# Mutating an antibody against a Hexamita calcium-binding domain

The starting design was an antibody Fv set against the helices and adjoining loops of a calcium-binding domain from Hexamita inflata.

Target: MPKYSIEQFENMFKEADVNKDHKISLPEIISYLLSKSMKVNEDRTKKYFAMFDKDQSQYLDIKEWVRLMEVLYGDE

Starting design: VH: QVQLVQSGAEVKKPGASVKVSCKAFGYNFTDYEIHWVRQAPGQGLEWVGWIDPSSGLANYAQKFQGRVTMTRDTSISTAYMELSRLRSDDTAVYYCARFEYLRAKLDIWGQGTMVTVSS VL: DIQMTQSPSSVSASVGDRVTIACRASESVFRFLNWYQQRPGKAPQLLIYAAKRLQSGVPSRFSGSGSGTDFTLTINSLQPEDFATYYCQQGLPYPLTFGGGTKLEIK

This is the structural model for those sequences.
Amino acid sequence: MPKYSIEQFENMFKEADVNKDHKISLPEIISYLLSKSMKVNEDRTKKYFAMFDKDQSQYLDIKEWVRLMEVLYGDE
Amino acid sequence: QVQLVQSGAEVKKPGASVKVSCKAFGYNFTDYEIHWVRQAPGQGLEWVGWIDPSSGLANYAQKFQGRVTMTRDTSISTAYMELSRLRSDDTAVYYCARFEYLRAKLDIWGQGTMVTVSS
Amino acid sequence: DIQMTQSPSSVSASVGDRVTIACRASESVFRFLNWYQQRPGKAPQLLIYAAKRLQSGVPSRFSGSGSGTDFTLTINSLQPEDFATYYCQQGLPYPLTFGGGTKLEIK
């Protein structure tokens, strides 16, 4: 069984998006992941955040978040 | 049925511009990115850029920066690619393709538009 | 930009043969690797996405494997309609990039 589904990653985004603005910043991502006791490599997270931030807004939308989470925590 | 239908073949002189259309059928046009990919005769596939039909945000491969513009008209579910200052090495078939972001795939392709640039 | 290298550039094979085509990425694309078939004069058609998942309507004789940087497309028991050019493509970040193609010809 895969550890996380796309739906689970989407639900995590909705939980992490406390202000309901449909976007999440890198500090918010790291804070959220640490609050869930997940293993965080900050340099790797920063690298792939920048890769998926396609408009260079300093935020990810829910689809970009799922892509990031699949890279960080998805099955190999 | 889900499909992308492109405008017809074009013959252009060097220095001219061309605008290719790509009309979407059978799905919600604004839910998917449209990517443009070209193929010169006998050559491989080359990514030109993409547009998000919902926002109009577009991005282009570096070699096309300054010469390509991608737009859309959501009222007729149509994407456009305009390439200016044409050169003979722009001779290619230009494809539009639908990109499903979450699965990272180009799942539906238009039939292609041949653009020939000759003097 | 992530560069995709395909090998071989061409292969000759007979109906019924098993063929394997390789694709290598210049850096990890994880599982975000697609395979396309292009018949002469036609648009490319998606065969496999996420390295190993078959697109709807694609025969089970096609299979994909790999993750990270090294990927393989396998065609078991070649059919006459399989003689075409095959492309790999990474779907991770933009720009999307394609391999140079592998032309599969009848022997």

Nothing was tested at the bench: all structures and effects on binding are a model's predictions. Numbering runs sequentially along each chain. Antibody residues carry a VH or VL label, and all others belong to the target.

The heavy chain met target K54 with a salt bridge from VH E33 and the ring of VH W50, while VH Y101 and VH L102 lay along the helix bearing K63, V66 and R67. From the light chain, VL F30 rested against R44, Y48 and V71, VL L92 covered M51 and F52, and VL R31 paired with E70. Target R67 lay against VL F32 and made hydrogen bonds to the backbone of both chains.

## The K54 loop and the helix around Y48

The first mutant combined VH E33Y + VL F30Y + VL P93D. These mutations replaced the glutamate paired with K54, the phenylalanine against R44, Y48 and V71, and the proline on M51. It ranked far lower than the starting design, and the model could not place it reliably. Losing a salt bridge and bringing polar groups onto a hydrophobic surface could both have hurt, but their effects could not be separated.

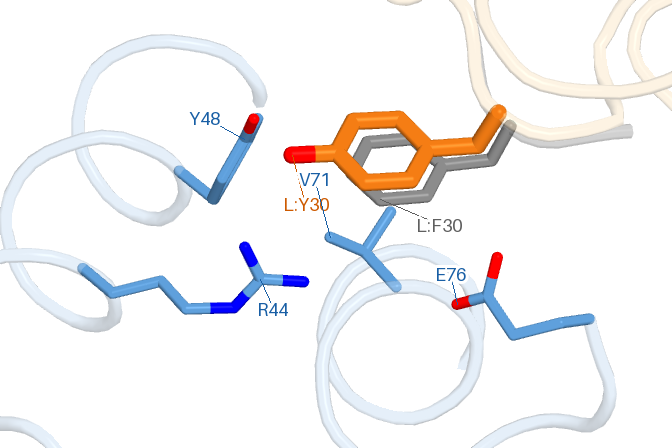
VL F30Y is overlaid on the earlier design's pose near target R44, Y48, V71 and E76, with the old side chain gray, the new one orange and target residues blue. These views use one predicted model apiece and draw its polar contacts as dashes; the description keeps to bonds found in a majority of the models.

VL E27F put an aromatic ring in place of a glutamate that only grazed K47. The mutation was predicted to be neutral, so the starting design stayed. The phenylalanine found no lasting partner, suggesting that this edge of the interface offered a ring little to hold.

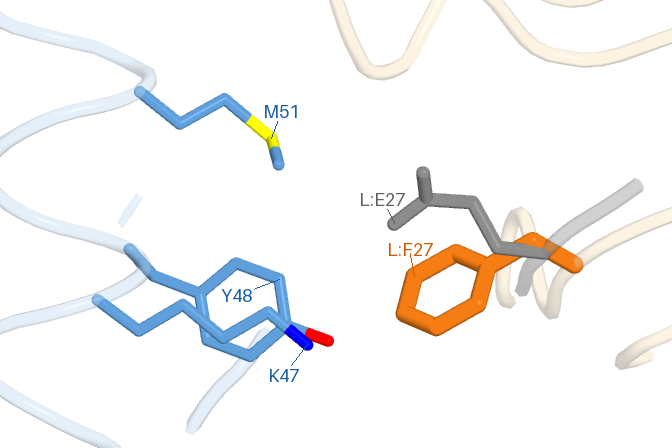
VL E27F is shown with target K47, Y48 and M51.

## CDR-H3 and the contacts around it

VH Y101F removed the hydroxyl from a ring that lay against K63, E64 and R67. This mutant ranked higher and became the best design so far. The phenylalanine kept those contacts and the backbone hydrogen bond to R67, and it also reached K54, which gained a salt bridge from VH D52. A less polar ring may have settled more easily among the hydrocarbon stems of these charged side chains.

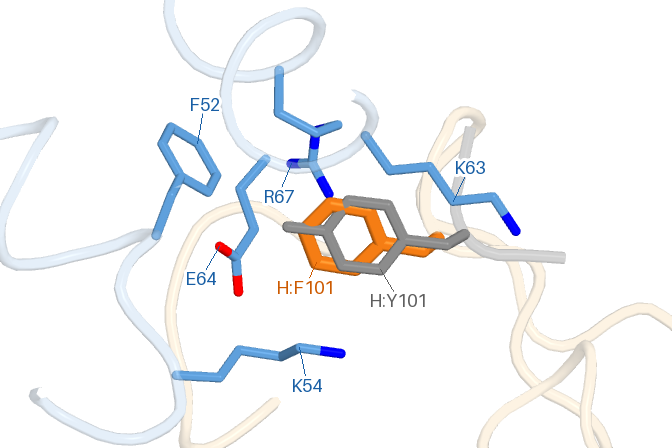
VH Y101F sits among target F52, K54, K63, E64 and R67.

On that background, VL F30M exchanged the ring spanning R44, Y48 and V71 for a flexible chain. It was predicted to be deleterious and was dropped. Methionine touched only V71, while VL L92 lost M51 and VL Y94 lost K54. The patch seemed to need the breadth of a ring as well as its hydrophobicity.

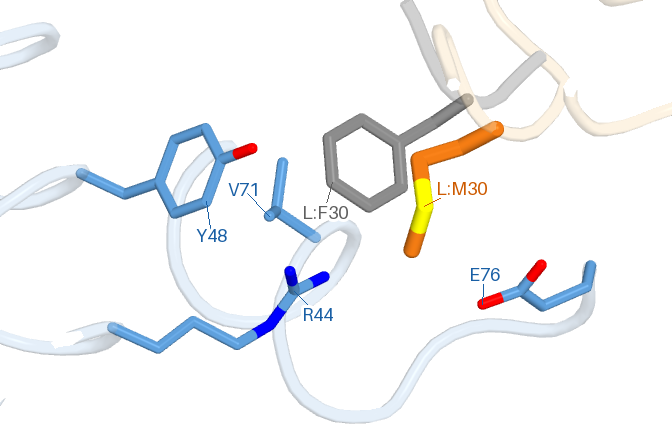
VL F30M appears beside target R44, Y48, V71 and E76.

VH L102W enlarged the leucine that contacted K63 and V66. The mutant ranked far below the best design so far, and no dependable binding arrangement emerged. Tryptophan was probably too bulky for the space beside the helix.

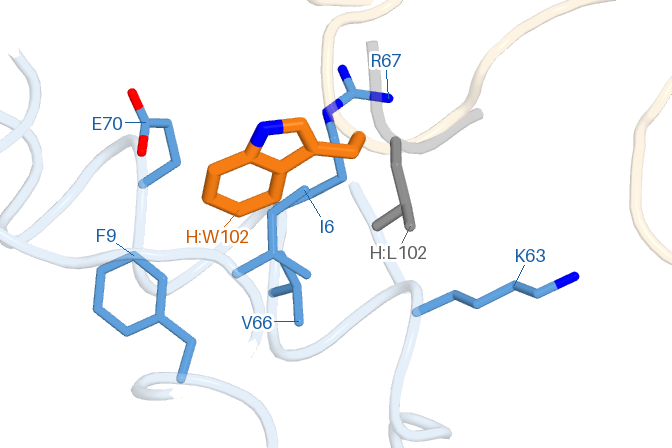
VH L102W is drawn with target I6, F9, K63, V66, R67 and E70.

VH D52E lengthened the aspartate that now paired with K54. The prediction was neutral, and the mutation was not kept. Glutamate formed the same salt bridge, presumably because the flexible lysine could meet an acid of either length.

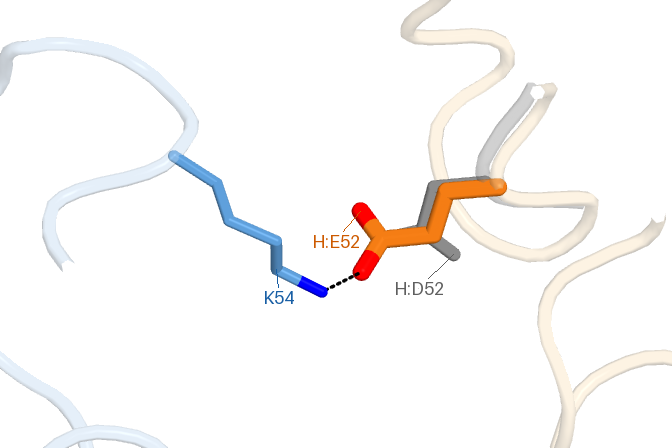
VH D52E is shown next to target K54.

VH F101W + VL F30G + VL Y94P altered three aromatic residues: the first lay along K54, K63, E64 and R67, the second on the Y48 patch, and the third against K54. Together the mutations were predicted to be strongly deleterious, and the complex was too uncertain for its contacts to be read. Enlarging one ring while removing two others may have spoiled the fit, and glycine and proline can also reshape a loop.

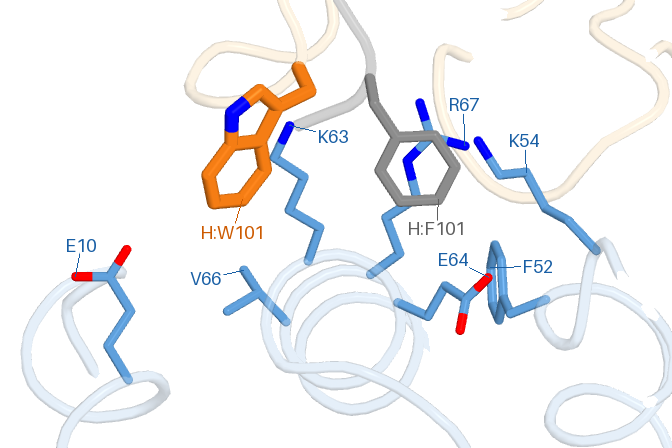
VH F101W is shown with target residues including K54, K63, E64 and R67.

VL E27D + VL L92D + VL P93Y changed a glutamate that by now formed a salt bridge with K47, the leucine on M51 and F52, and the proline on M51. This combination ranked far lower and was discarded, with no trustworthy placement on the target. Burying an aspartate against hydrophobic residues is a plausible cause, since a charge pays heavily for leaving water, but that mutation was not tested alone.

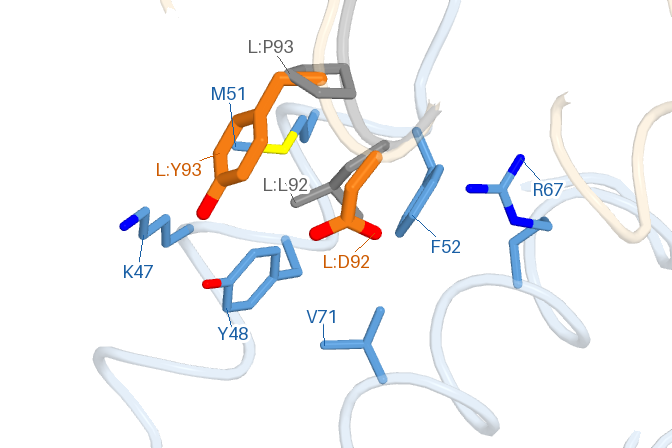
VL L92D + VL P93Y is overlaid on the earlier design's pose near target K47, Y48, M51 and F52.

VH L102Q offered K63 and V66 a polar side chain of about leucine's size. It ranked roughly level with the best design so far, so leucine stayed. Glutamine held K63 but lost V66, while VH D31 gained a backbone hydrogen bond to K63 and VH R103 met I6. Those gains may have offset the loss.

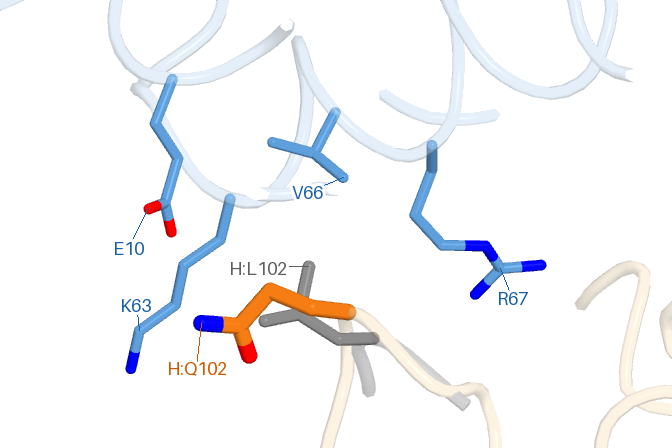
VH L102Q appears with target E10, K63, V66 and R67.

VH L102I moved the branch point of the same leucine, again at K63 and V66. Predicted to be beneficial, it joined VH Y101F in the best design so far. Isoleucine kept both contacts and added I6. Because the two side chains are isomers, the gain likely came from shape, with isoleucine fitting better between I6 and V66.

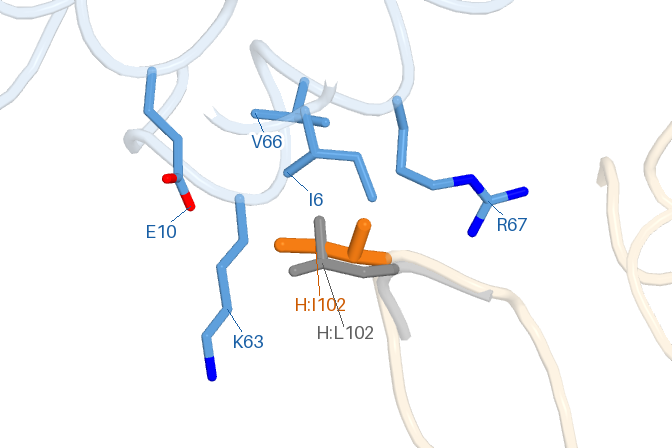
VH L102I is drawn among target I6, E10, K63, V66 and R67.

VH F101Y + VH I102L + VL F30I restored the original CDR-H3 residues along the K63 helix and replaced the ring on R44, Y48 and V71. The mutant ranked lower and was set aside. Both restored residues kept their predecessors' contacts, even I6, but VL I30 reached only V71. The VH D52 salt bridge and the contact between VL F32 and R67 also disappeared. The shrunken light-chain contact echoed the methionine mutant, although undoing two favorable mutations could have contributed too.

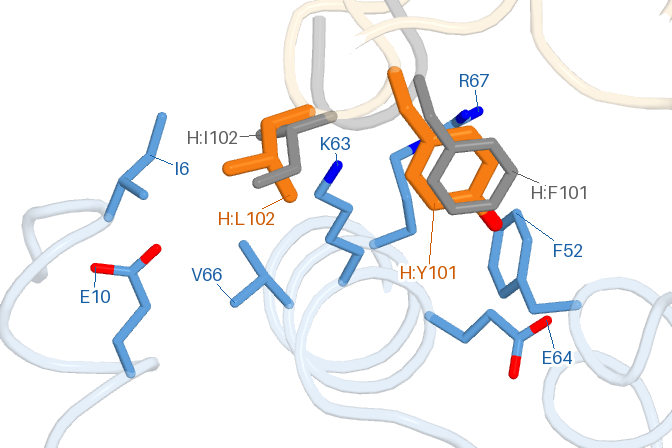
VH F101Y + VH I102L is shown with target residues including I6, K63, E64, V66 and R67.

## CDR-H2 and the surface near E70

VH D52E, the longer acid opposite K54, was then tried with VH I102 in place. Once again it was predicted to be neutral and was not adopted. The salt bridge persisted, supporting the idea that charge mattered more here than length.

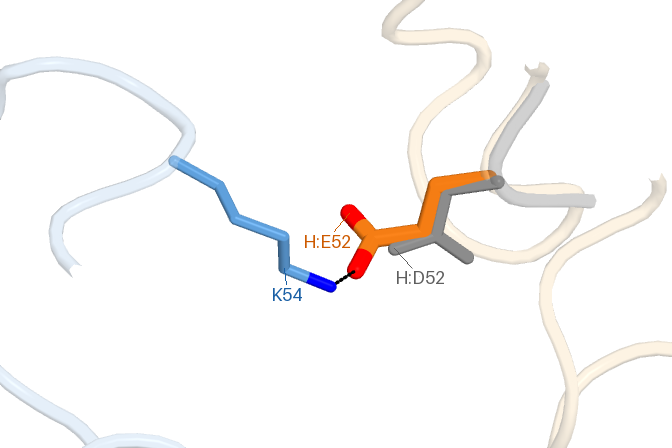
VH D52E is drawn with target K54.

VH S55N changed a serine that had no consistent contact with the target. The ranking hardly moved, and serine was retained. Asparagine made no stable contact either, probably because the position lay too far from the target.

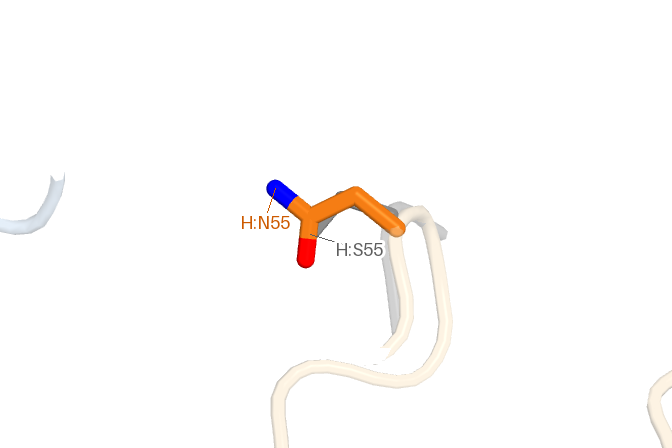
VH S55N is shown with no target residue near enough to draw.

VL F32Q substituted a polar amide for a ring that now covered R67 and V71. The model predicted a strongly deleterious effect. Glutamine only brushed R67, E70 and V71, and contacts shifted widely. VL L92 left M51 for Y48 and V71, VL R53 met P2, VH L57 lost D55, and VL R31 lost its hydrogen bond to the D75 backbone. The flat ring, well suited to lying against arginine, may have steadied the orientation of the whole Fv.

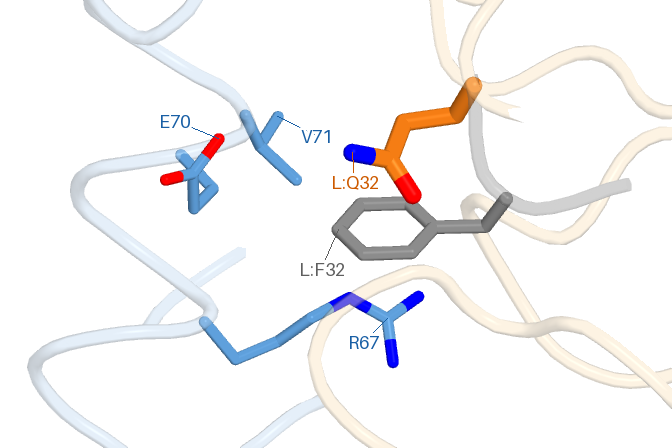
VL F32Q appears beside target R67, E70 and V71.

VH R103Y replaced an arginine that made only glancing contact with I6. It ranked lower and was not carried forward. Tyrosine did settle against I6 and form a hydrogen bond with E70, but VH I102 lost I6 and VH W50 lost K54. The new contacts apparently came at the expense of more useful ones.

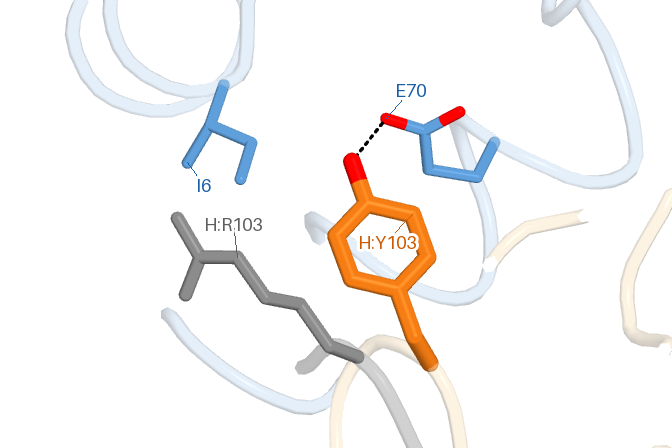
VH R103Y is shown with target I6 and E70.

VH D52W put a large, uncharged ring where aspartate had paired with K54. This mutation was predicted to be deleterious. Tryptophan scarcely reached the lysine, and a new contact between VL P93 and F52 did not compensate. Since glutamate had been tolerated, the lost charge was a likely cause, though bulk may also have mattered.

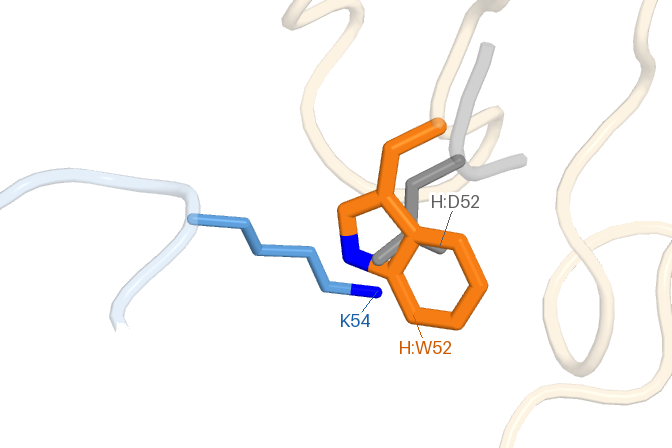
VH D52W appears next to target K54.

## CDR-H2 and the two CDR3 loops

VH D52E + VH S54K + VL P93G changed the acid paired with target K54, a serine without a regular partner, and the proline on M51. The mutant ranked higher and became the best design so far. Glutamate kept the salt bridge, the new VH lysine made no sustained target contact, and glycine only skimmed M51, while neighboring VL L92 gained Y48. Glycine may have freed CDR-L3 to reposition that leucine. However, only VH D52E had been tried alone, with neutral results, so no single mutation could be credited.

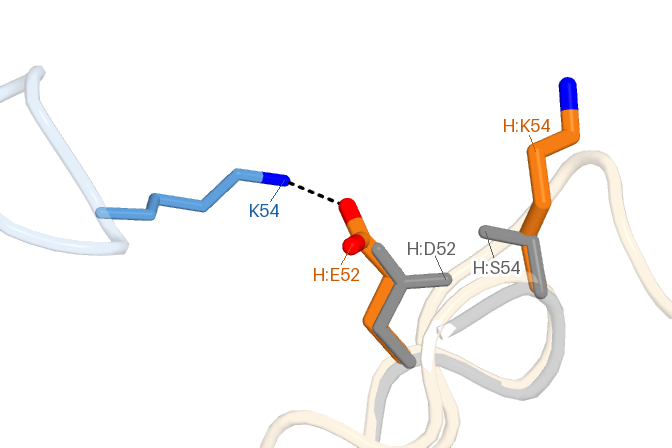
VH D52E + VH S54K is shown with target K54.

From there, VH I102L returned leucine to the position touching I6, K63 and V66. It ranked lower, so isoleucine remained. Leucine lost I6, VH L57 and VH F101 both lost target K54, and VL L92 lost Y48. Leucine had reached I6 in an earlier combination, so isoleucine's advantage probably lay in making that contact more readily.

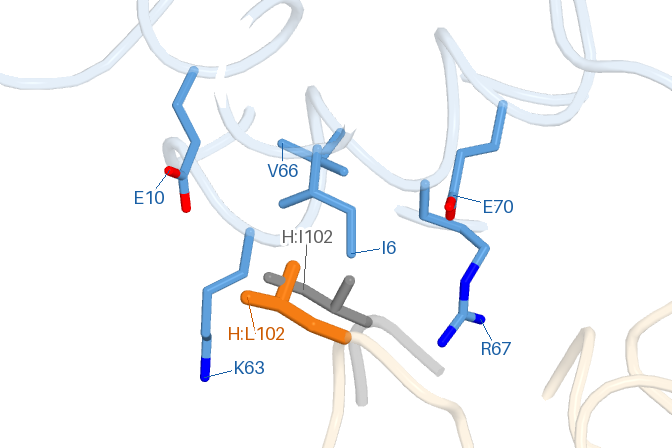
VH I102L is drawn among target I6, E10, K63, V66, R67 and E70.

## The whole interface

The best design overall carried VH D52E + VH S54K + VH Y101F + VH L102I + VL P93G. It ranked far higher than the starting design, and its interface was predicted with confidence.

Final design: VH: QVQLVQSGAEVKKPGASVKVSCKAFGYNFTDYEIHWVRQAPGQGLEWVGWIEPKSGLANYAQKFQGRVTMTRDTSISTAYMELSRLRSDDTAVYYCARFEFIRAKLDIWGQGTMVTVSS VL: DIQMTQSPSSVSASVGDRVTIACRASESVFRFLNWYQQRPGKAPQLLIYAAKRLQSGVPSRFSGSGSGTDFTLTINSLQPEDFATYYCQQGLGYPLTFGGGTKLEIK

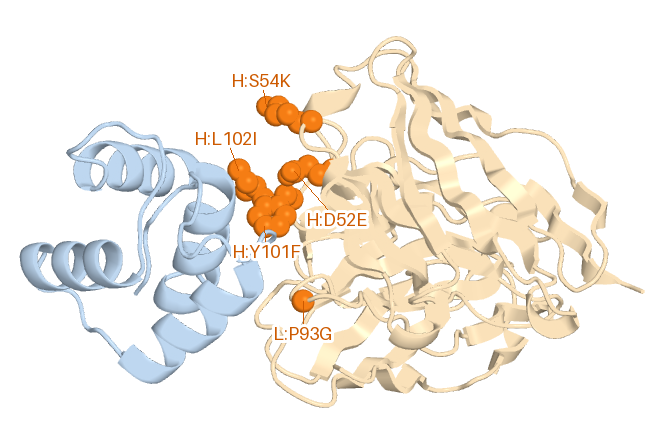
The final complex is shown with the target pale blue, the binder pale orange and the side chains that differ from the start as orange spheres.

The predictions favor a binder that surrounds target K54 with acids at VH 33 and VH 52, backed by the nonpolar surfaces of VH W50 and VH L57. Along the K63 helix, they favor phenylalanine at VH 101 and isoleucine at VH 102, bridging I6 and V66. Target R67 is best met by the ring of VL F32 and by backbone hydrogen bonds from VH F101, VL G91 and VL L92. The patch around Y48, M51 and V71 suits phenylalanine at VL 30, with a hydrophobic neighbor such as VL L92.

The changes to avoid are trading the rings at VL 30 or VL 32 for nonaromatic side chains, placing tryptophan at VH 52 or VH 102, and adding contacts that displace existing ones, as tyrosine at VH 103 appeared to do. At the margins, the single mutations tried at VL 27 and VH 55 made little difference to predicted binding.